Antibody Fv recognition of a Knr4/Smi1-like protein

The target is a Knr4/Smi1-like domain-containing protein from Gimesia.

Target sequence: MSLPDKVVNALSDPAYHRQGNNIEAVLGHLDVTPSSEFTEFYSTYFGPFWSNSLGIELADIREDECNIGTLTEQCRSQYGFPERMLVLTQLSPGGTVHVLDTESDEVFVVDFEGGEDLLIKGELEPRWETFSDFLQDYF

Starting Fv, with VH and VL each numbered sequentially: VH: QVQLVQSGAEVKKPGSSVKVSCKASGYTIKDSRLHWVRQAPGQGLEWIGYIFLEAGTAEYNQKFKDKATITADESTNTAYMELSSLRSEDTAVYYCARLAGENTYWGQGTLVTVSS VL: DIQMTQSPSTLSASVGDRVTITCSASSSQLFFHWYQQKPGKAPKLLIYTVSKLASGVPARFSGSGSGTEFTLTISSLQPDDFATYYCHQYYRGIYTFGQGTKVEVK

Folding the sequences together gives this model.
Amino acid sequence: MSLPDKVVNALSDPAYHRQGNNIEAVLGHLDVTPSSEFTEFYSTYFGPFWSNSLGIELADIREDECNIGTLTEQCRSQYGFPERMLVLTQLSPGGTVHVLDTESDEVFVVDFEGGEDLLIKGELEPRWETFSDFLQDYF
Amino acid sequence: QVQLVQSGAEVKKPGSSVKVSCKASGYTIKDSRLHWVRQAPGQGLEWIGYIFLEAGTAEYNQKFKDKATITADESTNTAYMELSSLRSEDTAVYYCARLAGENTYWGQGTLVTVSS
Amino acid sequence: DIQMTQSPSTLSASVGDRVTITCSASSSQLFFHWYQQKPGKAPKLLIYTVSKLASGVPARFSGSGSGTEFTLTISSLQPDDFATYYCHQYYRGIYTFGQGTKVEVK
Repeated sequence: MSLPDKVVNALSDPAYHRQGNNIEAVLGHLDVTPSSEFTEFYSTYFGPFWSNSLGIELADIREDECNIGTLTEQCRSQYGFPERMLVLTQLSPGGTVHVLDTESDEVFVVDFEGGEDLLIKGELEPRWETFSDFLQDYF
Repeated sequence: QVQLVQSGAEVKKPGSSVKVSCKASGYTIKDSRLHWVRQAPGQGLEWIGYIFLEAGTAEYNQKFKDKATITADESTNTAYMELSSLRSEDTAVYYCARLAGENTYWGQGTLVTVSS
Repeated sequence: DIQMTQSPSTLSASVGDRVTITCSASSSQLFFHWYQQKPGKAPKLLIYTVSKLASGVPARFSGSGSGTEFTLTISSLQPDDFATYYCHQYYRGIYTFGQGTKVEVK
């Protein structure tokens, strides 16, 4: 239920805190029902965030031009990603994006050297079993 | 350390076929898409297609669907492209490539000349 | 139907000039790259994902763009920069190169 202490401590600066928790419209538009941990995280905090340990920028759910909403719609239309997937990051220097399966709560690293084929076929192995596990490595 | 080494130049008659090879080293060819790209003399780059062995997928530019067949042999770490029913306009340098953003690598190119 | 339109086809320039090459894509793209090619050689990656410099590429090269319009800029052309430049995209399994822009000495 609650977010890991590591995440709460890392995001203690009020500059990361979302006013209100009005993300339901974005989730409804994308037609997904992610975990309570995902919903709590983006209702409480807004990004983007940076991870020194993973070397990636985690996007906000709705702020900025490149957010989870717009990245998800782009990957659905341009690369055939399954609709249950949320795209959490822009393309990394290594040619990957991080993807949340909202049905299983698993997080994947998807390369575009063929990894999207494996994701679509359900043959890609998750890197994290849950969004919470991902956040604990992220922060 | 990644290298893509292609077979040598070919001179062919119209109507014949040619098979160009591309041997990979420094990575396993099964693990990523392997592309073929051509460049006719004085012309730009044209993407032909790719094969991705791990997913069992391949894609072709519609222009080349009836011209090119891309295959690969995991045991020799080698990709192939066969061009059929050759015509003079198929005269070009043919490249194999890994087109993976920052991890992009090109073969040295294979000149195929089709002359009557 | 994937379309990429690159302009100009040929550009005459002098050392020190600011050079701008444009490419229009049929849709907004995550994977928009620029390649440089010199005669007799395979292409070389310059810019990946719109604006990121490939390793070893001089800072005088920059990429920008949004939506369907993308730009490669050389801030001060050097002798080594006379070459042909290609834009490149990936969309749903299809890879497309622009027609190319040859940058030649004036």

All structures and effects on binding described here are computed predictions, not measurements.

1. The affinity of the VL Tyr48→Val mutant is predicted to stay level with that of the starting design. This framework tyrosine rests against target Pro93, which the shorter valine only grazes. VL Lys52 now packs against that proline and VL Arg92 against target Tyr79, while VH Ser32 loses its packing with target Glu113. The gains may offset the losses, and the starting design remains the current lead.

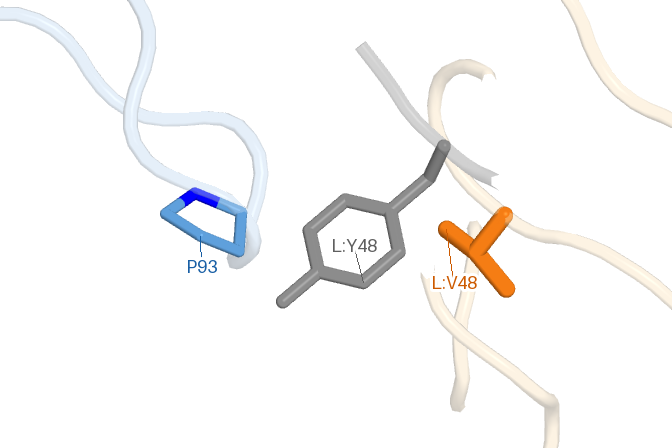
VL Tyr48→Val beside target Pro93, with the old side chain gray, the new one orange and the target blue. These views use one predicted model apiece and draw its polar contacts as dashes; the text follows the consensus of the predictions, so the two can differ.

2. With VL Phe31→Ile/Arg92→Leu, the Fv is expected to bind less strongly. In the current lead, Phe31 of CDR-L1 lies against target Tyr79, Leu91 and Phe112, while Arg92 of CDR-L3 hydrogen-bonds to the backbone of target Ser77 and Gln78. The mutant has no reliable pose. A poor fit of the branched isoleucine or the loss of arginine's polar group could contribute, but neither is isolated.

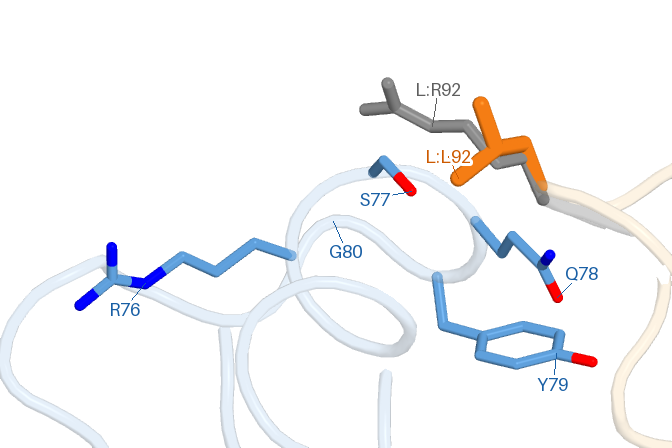
VL Arg92→Leu, overlaid on the earlier pose, beside target Arg76 through Gly80.

3. For VH Glu54→Asn with VL Gln29→Thr/Thr49→Val/Arg92→Ser, the computed verdict is neutral for binding. VH Asn54 in CDR-H2 gives up packing against target Leu118, VL Val49 in CDR-L2 gains it against target Leu91, and VL position 29 stays marginal. VL Ser92 loses arginine's bond to target Ser77 and its packing with Gln78, but keeps the main-chain bond to Gln78, which needs no particular side chain. The current lead stands.

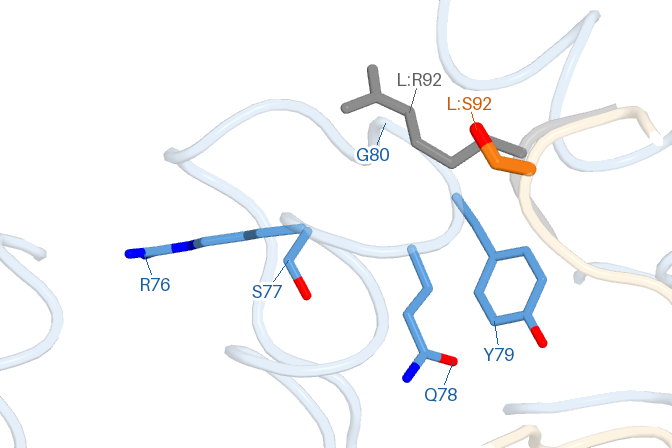
VL Arg92→Ser beside target Ser77, Gln78 and Tyr79.

4. Introduced into the current lead, VH Arg33→Leu/Thr57→Lys with VL Ser28→Tyr/Tyr90→Leu produces a large predicted loss in binding. VH Arg33 of CDR-H1 forms salt bridges with target Glu116 and Asp117, which leucine cannot do. VH Thr57, VL Ser28 and VL Tyr90 hydrogen-bond to target Asp117, Gln78 and Glu116, respectively. The mutant cannot be placed with confidence, so disrupted pairing with the acidic helix is only a plausible explanation.

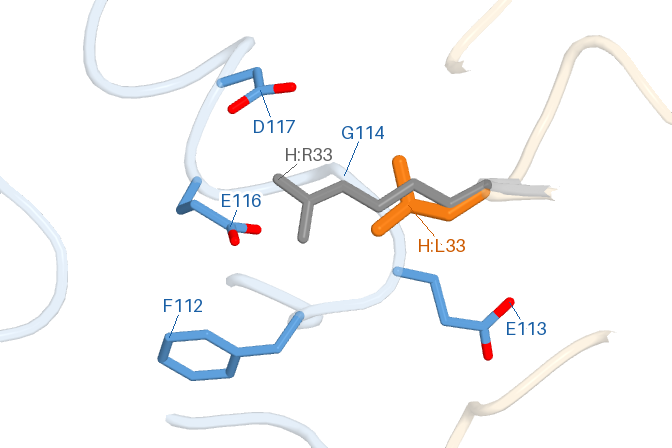
VH Arg33→Leu, overlaid on the earlier pose, near target Glu113, Glu116 and Asp117.

5. The modelled interaction of the VH Ser32→Asp/Asn103→Gly mutant is far weaker than that of the current lead. Ser32 of CDR-H1 sits against target Glu113, and Asn103 of CDR-H3 just reaches target Gly94 and Glu113. No dependable pose emerges. Aspartate may repel the nearby glutamate, and glycine may loosen CDR-H3, but these effects cannot be separated.

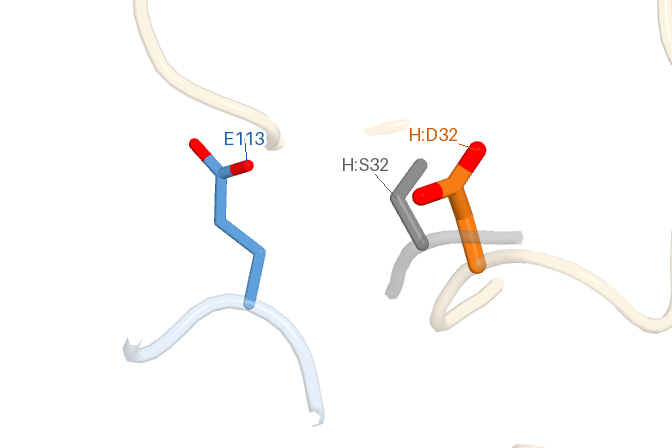
VH Ser32→Asp beside target Glu113.

6. With VH Tyr50→Trp and VL Leu30→Asp/Tyr48→Thr/Tyr91→Ala, predicted affinity sinks far below that of the current lead. Before mutation, VL Leu30 lies against target Gln74 and Tyr79, VL Tyr48 against target Pro93, and VL Tyr91 against target Gln78, while VH Tyr50 skims target Asp117. The new arrangement is uncertain. Trimming several packing side chains while placing a charge beside an aromatic surface is probably costly.

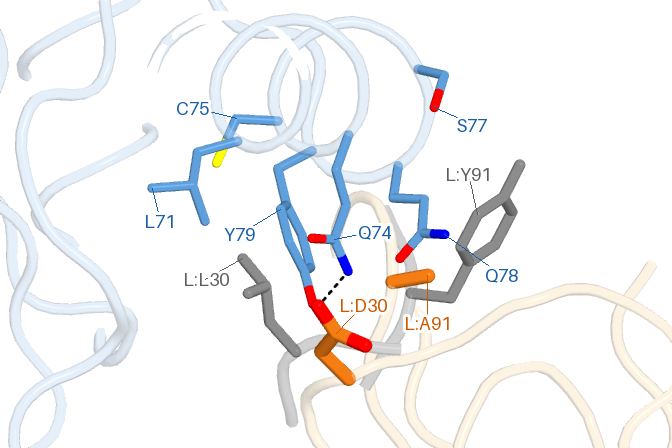
VL Leu30→Asp/Tyr91→Ala near target Gln74, Gln78 and Tyr79.

7. If the Fv carries VH Phe52→Tyr/Glu54→Tyr/Glu102→Ile and VL Tyr91→Asn, it is expected to bind much less strongly. In CDR-H2 of the current lead, Phe52 and Glu54 cover target Leu118, and Phe52 also meets target Gly114. VH Glu102 brushes target Pro93, and VL Tyr91 rests on target Gln78. Without a trustworthy mutant pose, these contacts do not reveal which mutation does the harm.

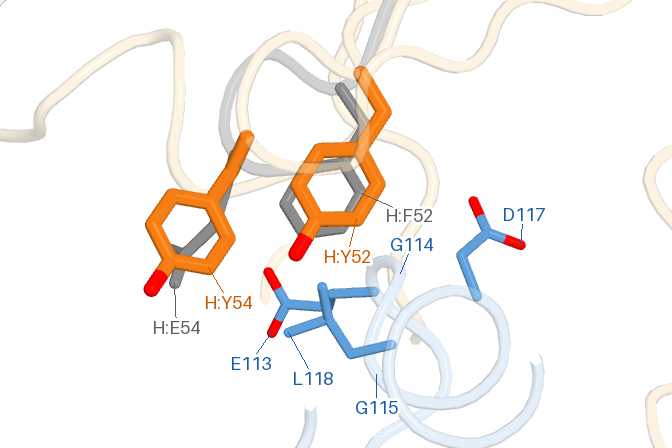
VH Phe52→Tyr/Glu54→Tyr near target Gly114, Asp117 and Leu118.

8. The combination of VH Ala55→His and VL Ser28→Leu/Lys52→Phe/Tyr91→His is computed to be strongly destabilizing for binding. VH Ala55 and VL Ser28 use their backbones to bond to target Lys121 and Gln78, respectively. VL Tyr91 also meets that glutamine, and VL Lys52 lies at the edge of the target's Leu91–Pro93 loop. Larger side chains might obstruct the close backbone approaches, although the mutant's pose is too uncertain to show this.

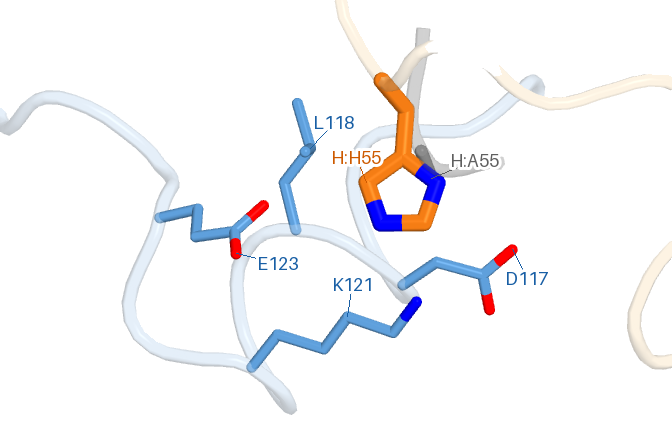
VH Ala55→His near target Asp117, Leu118, Lys121 and Glu123.

9. Introduced into the current lead, VH Ala100→Gly produces a predicted gain in binding. This CDR-H3 alanine packs against target Glu113, whereas glycine only lightly touches that residue and target Pro93, Gly94 and Gly95. Direct contacts do not explain the gain. Glycine permits more backbone conformations and may let the loop settle more comfortably. This mutant becomes the current lead.

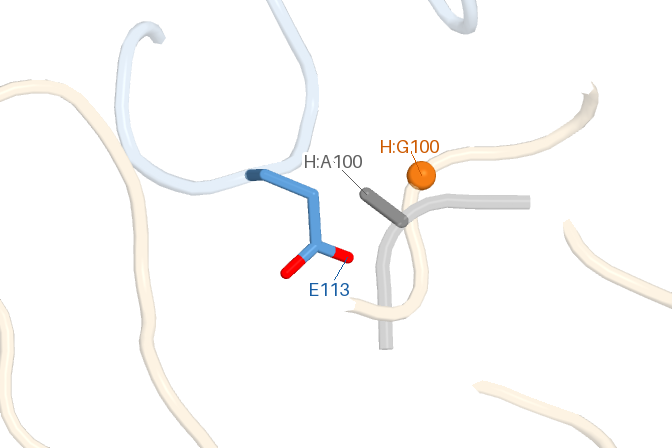
VH Ala100→Gly beside target Glu113.

10. The modelled interaction of the VL Phe31→Leu mutant keeps about the strength of the current lead. In that design, Phe31 packs against target Phe112. Leucine also reaches target Tyr79 and Leu91, and its backbone bonds to Tyr79, while VL Tyr90 loses its own backbone bond to that residue. An aromatic ring thus seems dispensable at VL position 31, but the mutation is not adopted at this step.

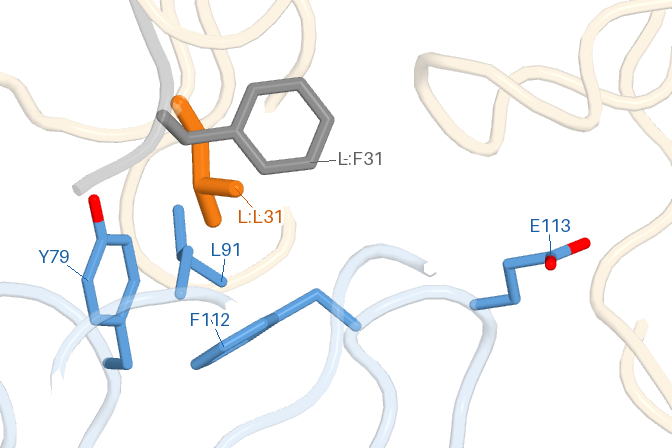
VL Phe31→Leu among target Tyr79, Leu91 and Phe112.

11. The predicted affinity of the VH Arg33→Lys/Gly101→Pro mutant rises above that of the current lead. Lysine preserves the salt bridges to target Glu116 and Asp117 and the main-chain bond to Glu113. Where Gly101 of CDR-H3 only grazes target Pro93, proline fits against target Leu91, Gly95 and Phe112. VH Tyr50 gains a hydrogen bond to target Asp117, as does VH Glu102 to the backbone of target Gly94, although VL Tyr90 loses its backbone bond to target Tyr79. Proline may supply both nonpolar surface and a firmer loop, but neither mutation is tested alone. Both are carried forward.

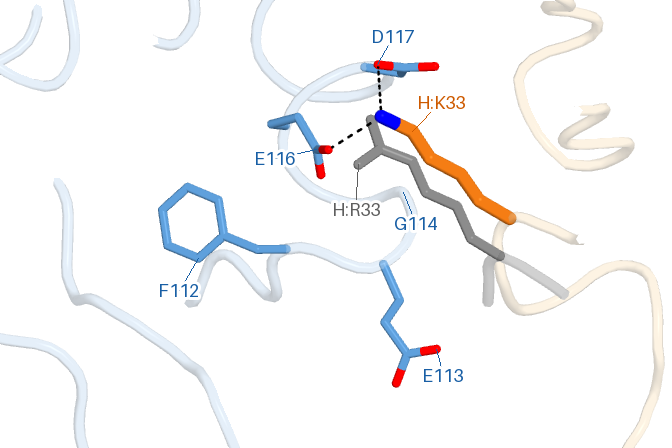
VH Arg33→Lys near target Glu113, Glu116 and Asp117.

12. Given VH Arg98→Tyr and VL Arg92→Ser, the Fv is expected to bind less strongly. In CDR-H3, tyrosine replaces a salt bridge to target Glu113 with simple packing. VL Ser92 keeps the main-chain bond to target Gln78 but loses arginine's bonds to the backbone of target Arg76 and Ser77. VH Lys33 also loses its salt bridge to target Asp117, and VH Pro101 trades target Leu91 and Phe112 for Glu113. Poorer charge pairing is a likely contributor, and the current lead is retained.

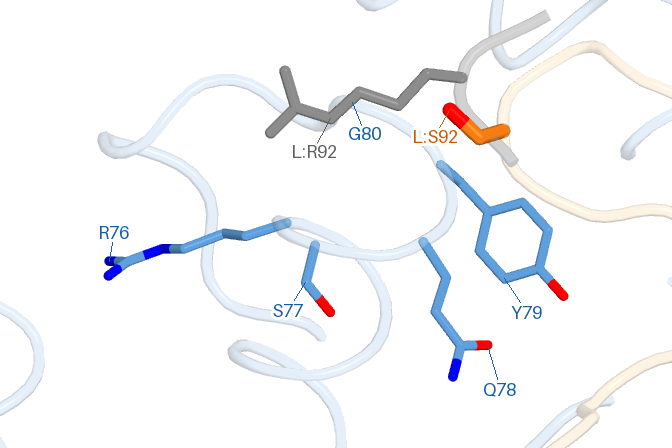
VL Arg92→Ser beside target Arg76, Ser77 and Gln78.

13. For VH Phe52→Tyr with VL Leu30→Met/Phe31→Leu/Tyr90→Gln, the computed verdict is stabilizing for binding. In CDR-L1, Leu30 meets target Gln74 and Gln78, whereas Met30 reaches among target Cys75, Tyr79, Leu91, Val97 and Phe112 and bonds through its backbone to Gln74. Much of that surface is previously covered by VL Phe31, whose smaller replacement keeps contact with target Tyr79 and Phe112. In CDR-L3, Gln90 retains only glancing contacts where tyrosine packs against target Gln78 and Tyr79, but VL Ser26 and Ser28 gain hydrogen bonds to these residues. VH Tyr52 packs much as phenylalanine does. The pattern suggests a cooperative repacking that admits the flexible methionine to a hydrophobic patch, though no single mutation can take the credit. All four pass into the current lead.

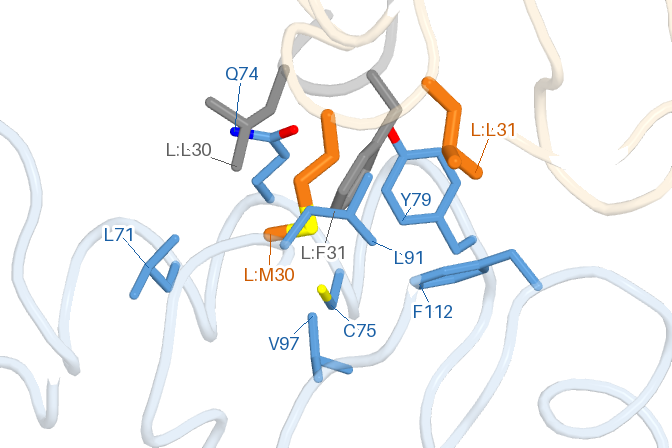
VL Leu30→Met/Phe31→Leu near target Cys75, Tyr79, Leu91, Val97 and Phe112, with the old binder overlaid on the new pose.

14. Introduced alone into the current lead, VH Arg98→Tyr produces a predicted loss in binding. Tyrosine hydrogen-bonds to target Glu113 and packs against it, but cannot replace the salt bridge. VH Pro101 again leaves target Leu91 and Phe112, and VH Glu102 loses its bond to the backbone of target Gly95. Together with mutant 12, this suggests that arginine both pairs with the glutamate and helps position CDR-H3. It is kept.

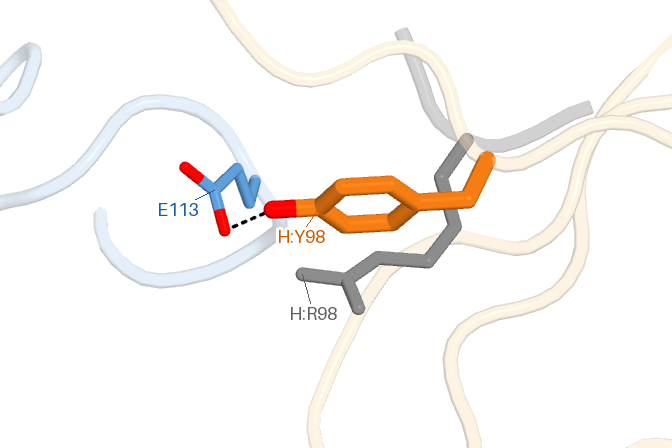
VH Arg98→Tyr beside target Glu113.

15. The modelled interaction of the mutant bearing VH Ser32→Tyr/Lys33→Ile/Pro101→Val and VL Met30→Leu loses much strength against the current lead. VH Ile33 keeps the main-chain bond to target Glu113 but forfeits the salt bridges, and VH Tyr50 and Thr57 lose their bonds to target Asp117. VH Val101 no longer packs against target Leu91, nor VL Leu30 against target Cys75, Val97 and Phe112. New packing between VH Tyr32 and target Glu113 apparently cannot offset these combined polar and nonpolar losses.

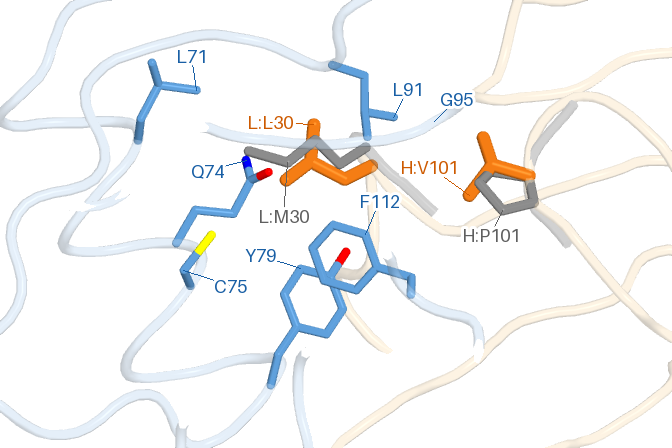
VL Met30→Leu and VH Pro101→Val near target Tyr79, Leu91, Gly95 and Phe112.

The best design overall is mutant 13, predicted to bind far better than the starting Fv and with a confidently modelled interface. It carries VH Arg33→Lys/Phe52→Tyr/Ala100→Gly/Gly101→Pro and VL Leu30→Met/Phe31→Leu/Tyr90→Gln.

Final sequence: VH: QVQLVQSGAEVKKPGSSVKVSCKASGYTIKDSKLHWVRQAPGQGLEWIGYIYLEAGTAEYNQKFKDKATITADESTNTAYMELSSLRSEDTAVYYCARLGPENTYWGQGTLVTVSS VL: DIQMTQSPSTLSASVGDRVTITCSASSSQMLFHWYQQKPGKAPKLLIYTVSKLASGVPARFSGSGSGTEFTLTISSLQPDDFATYYCHQQYRGIYTFGQGTKVEVK

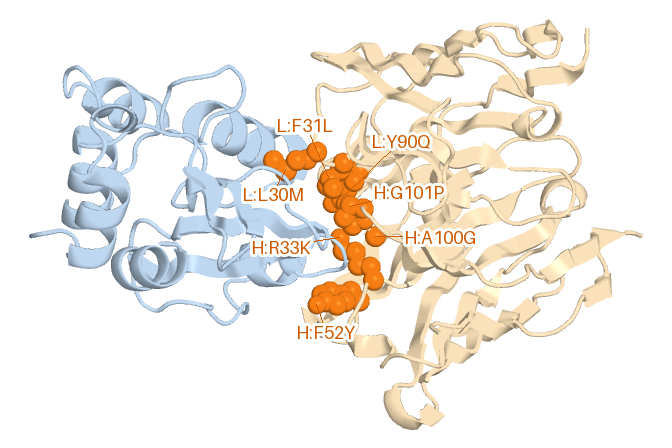
The final complex, with the target pale blue, the binder pale orange and side chains that differ from the start as orange spheres.

The predictions favor a binder that meets the target's acidic stretch with positive charge: lysine or arginine at VH 33 for target Glu116 and Asp117, and arginine at VH 98 for target Glu113. The hydroxyl-bearing VH Tyr50 and Thr57 support this pairing at target Asp117, while an aromatic ring at VH 52 covers target Gly114 and Leu118.

On the hydrophobic patch around target Tyr79, Leu91 and Phe112, they favor methionine at VL 30, leucine at VL 31 and proline at VH 101, preceded by glycine at VH 100. Only the glycine's benefit is shown in isolation. At the target helix bearing Gln78, hydrogen bonds from CDR-L1 and the backbone of VL 92 complete the interface.

The clearest change to avoid is exchanging the charge of VH Arg98 for tyrosine. With less certainty, because they appear only in combinations, the predictions also disfavor nonpolar residues at VH 33, aspartate at VH 32 or VL 30, and bulky replacements for the small residues at VH 32, VH 55 and VL 28.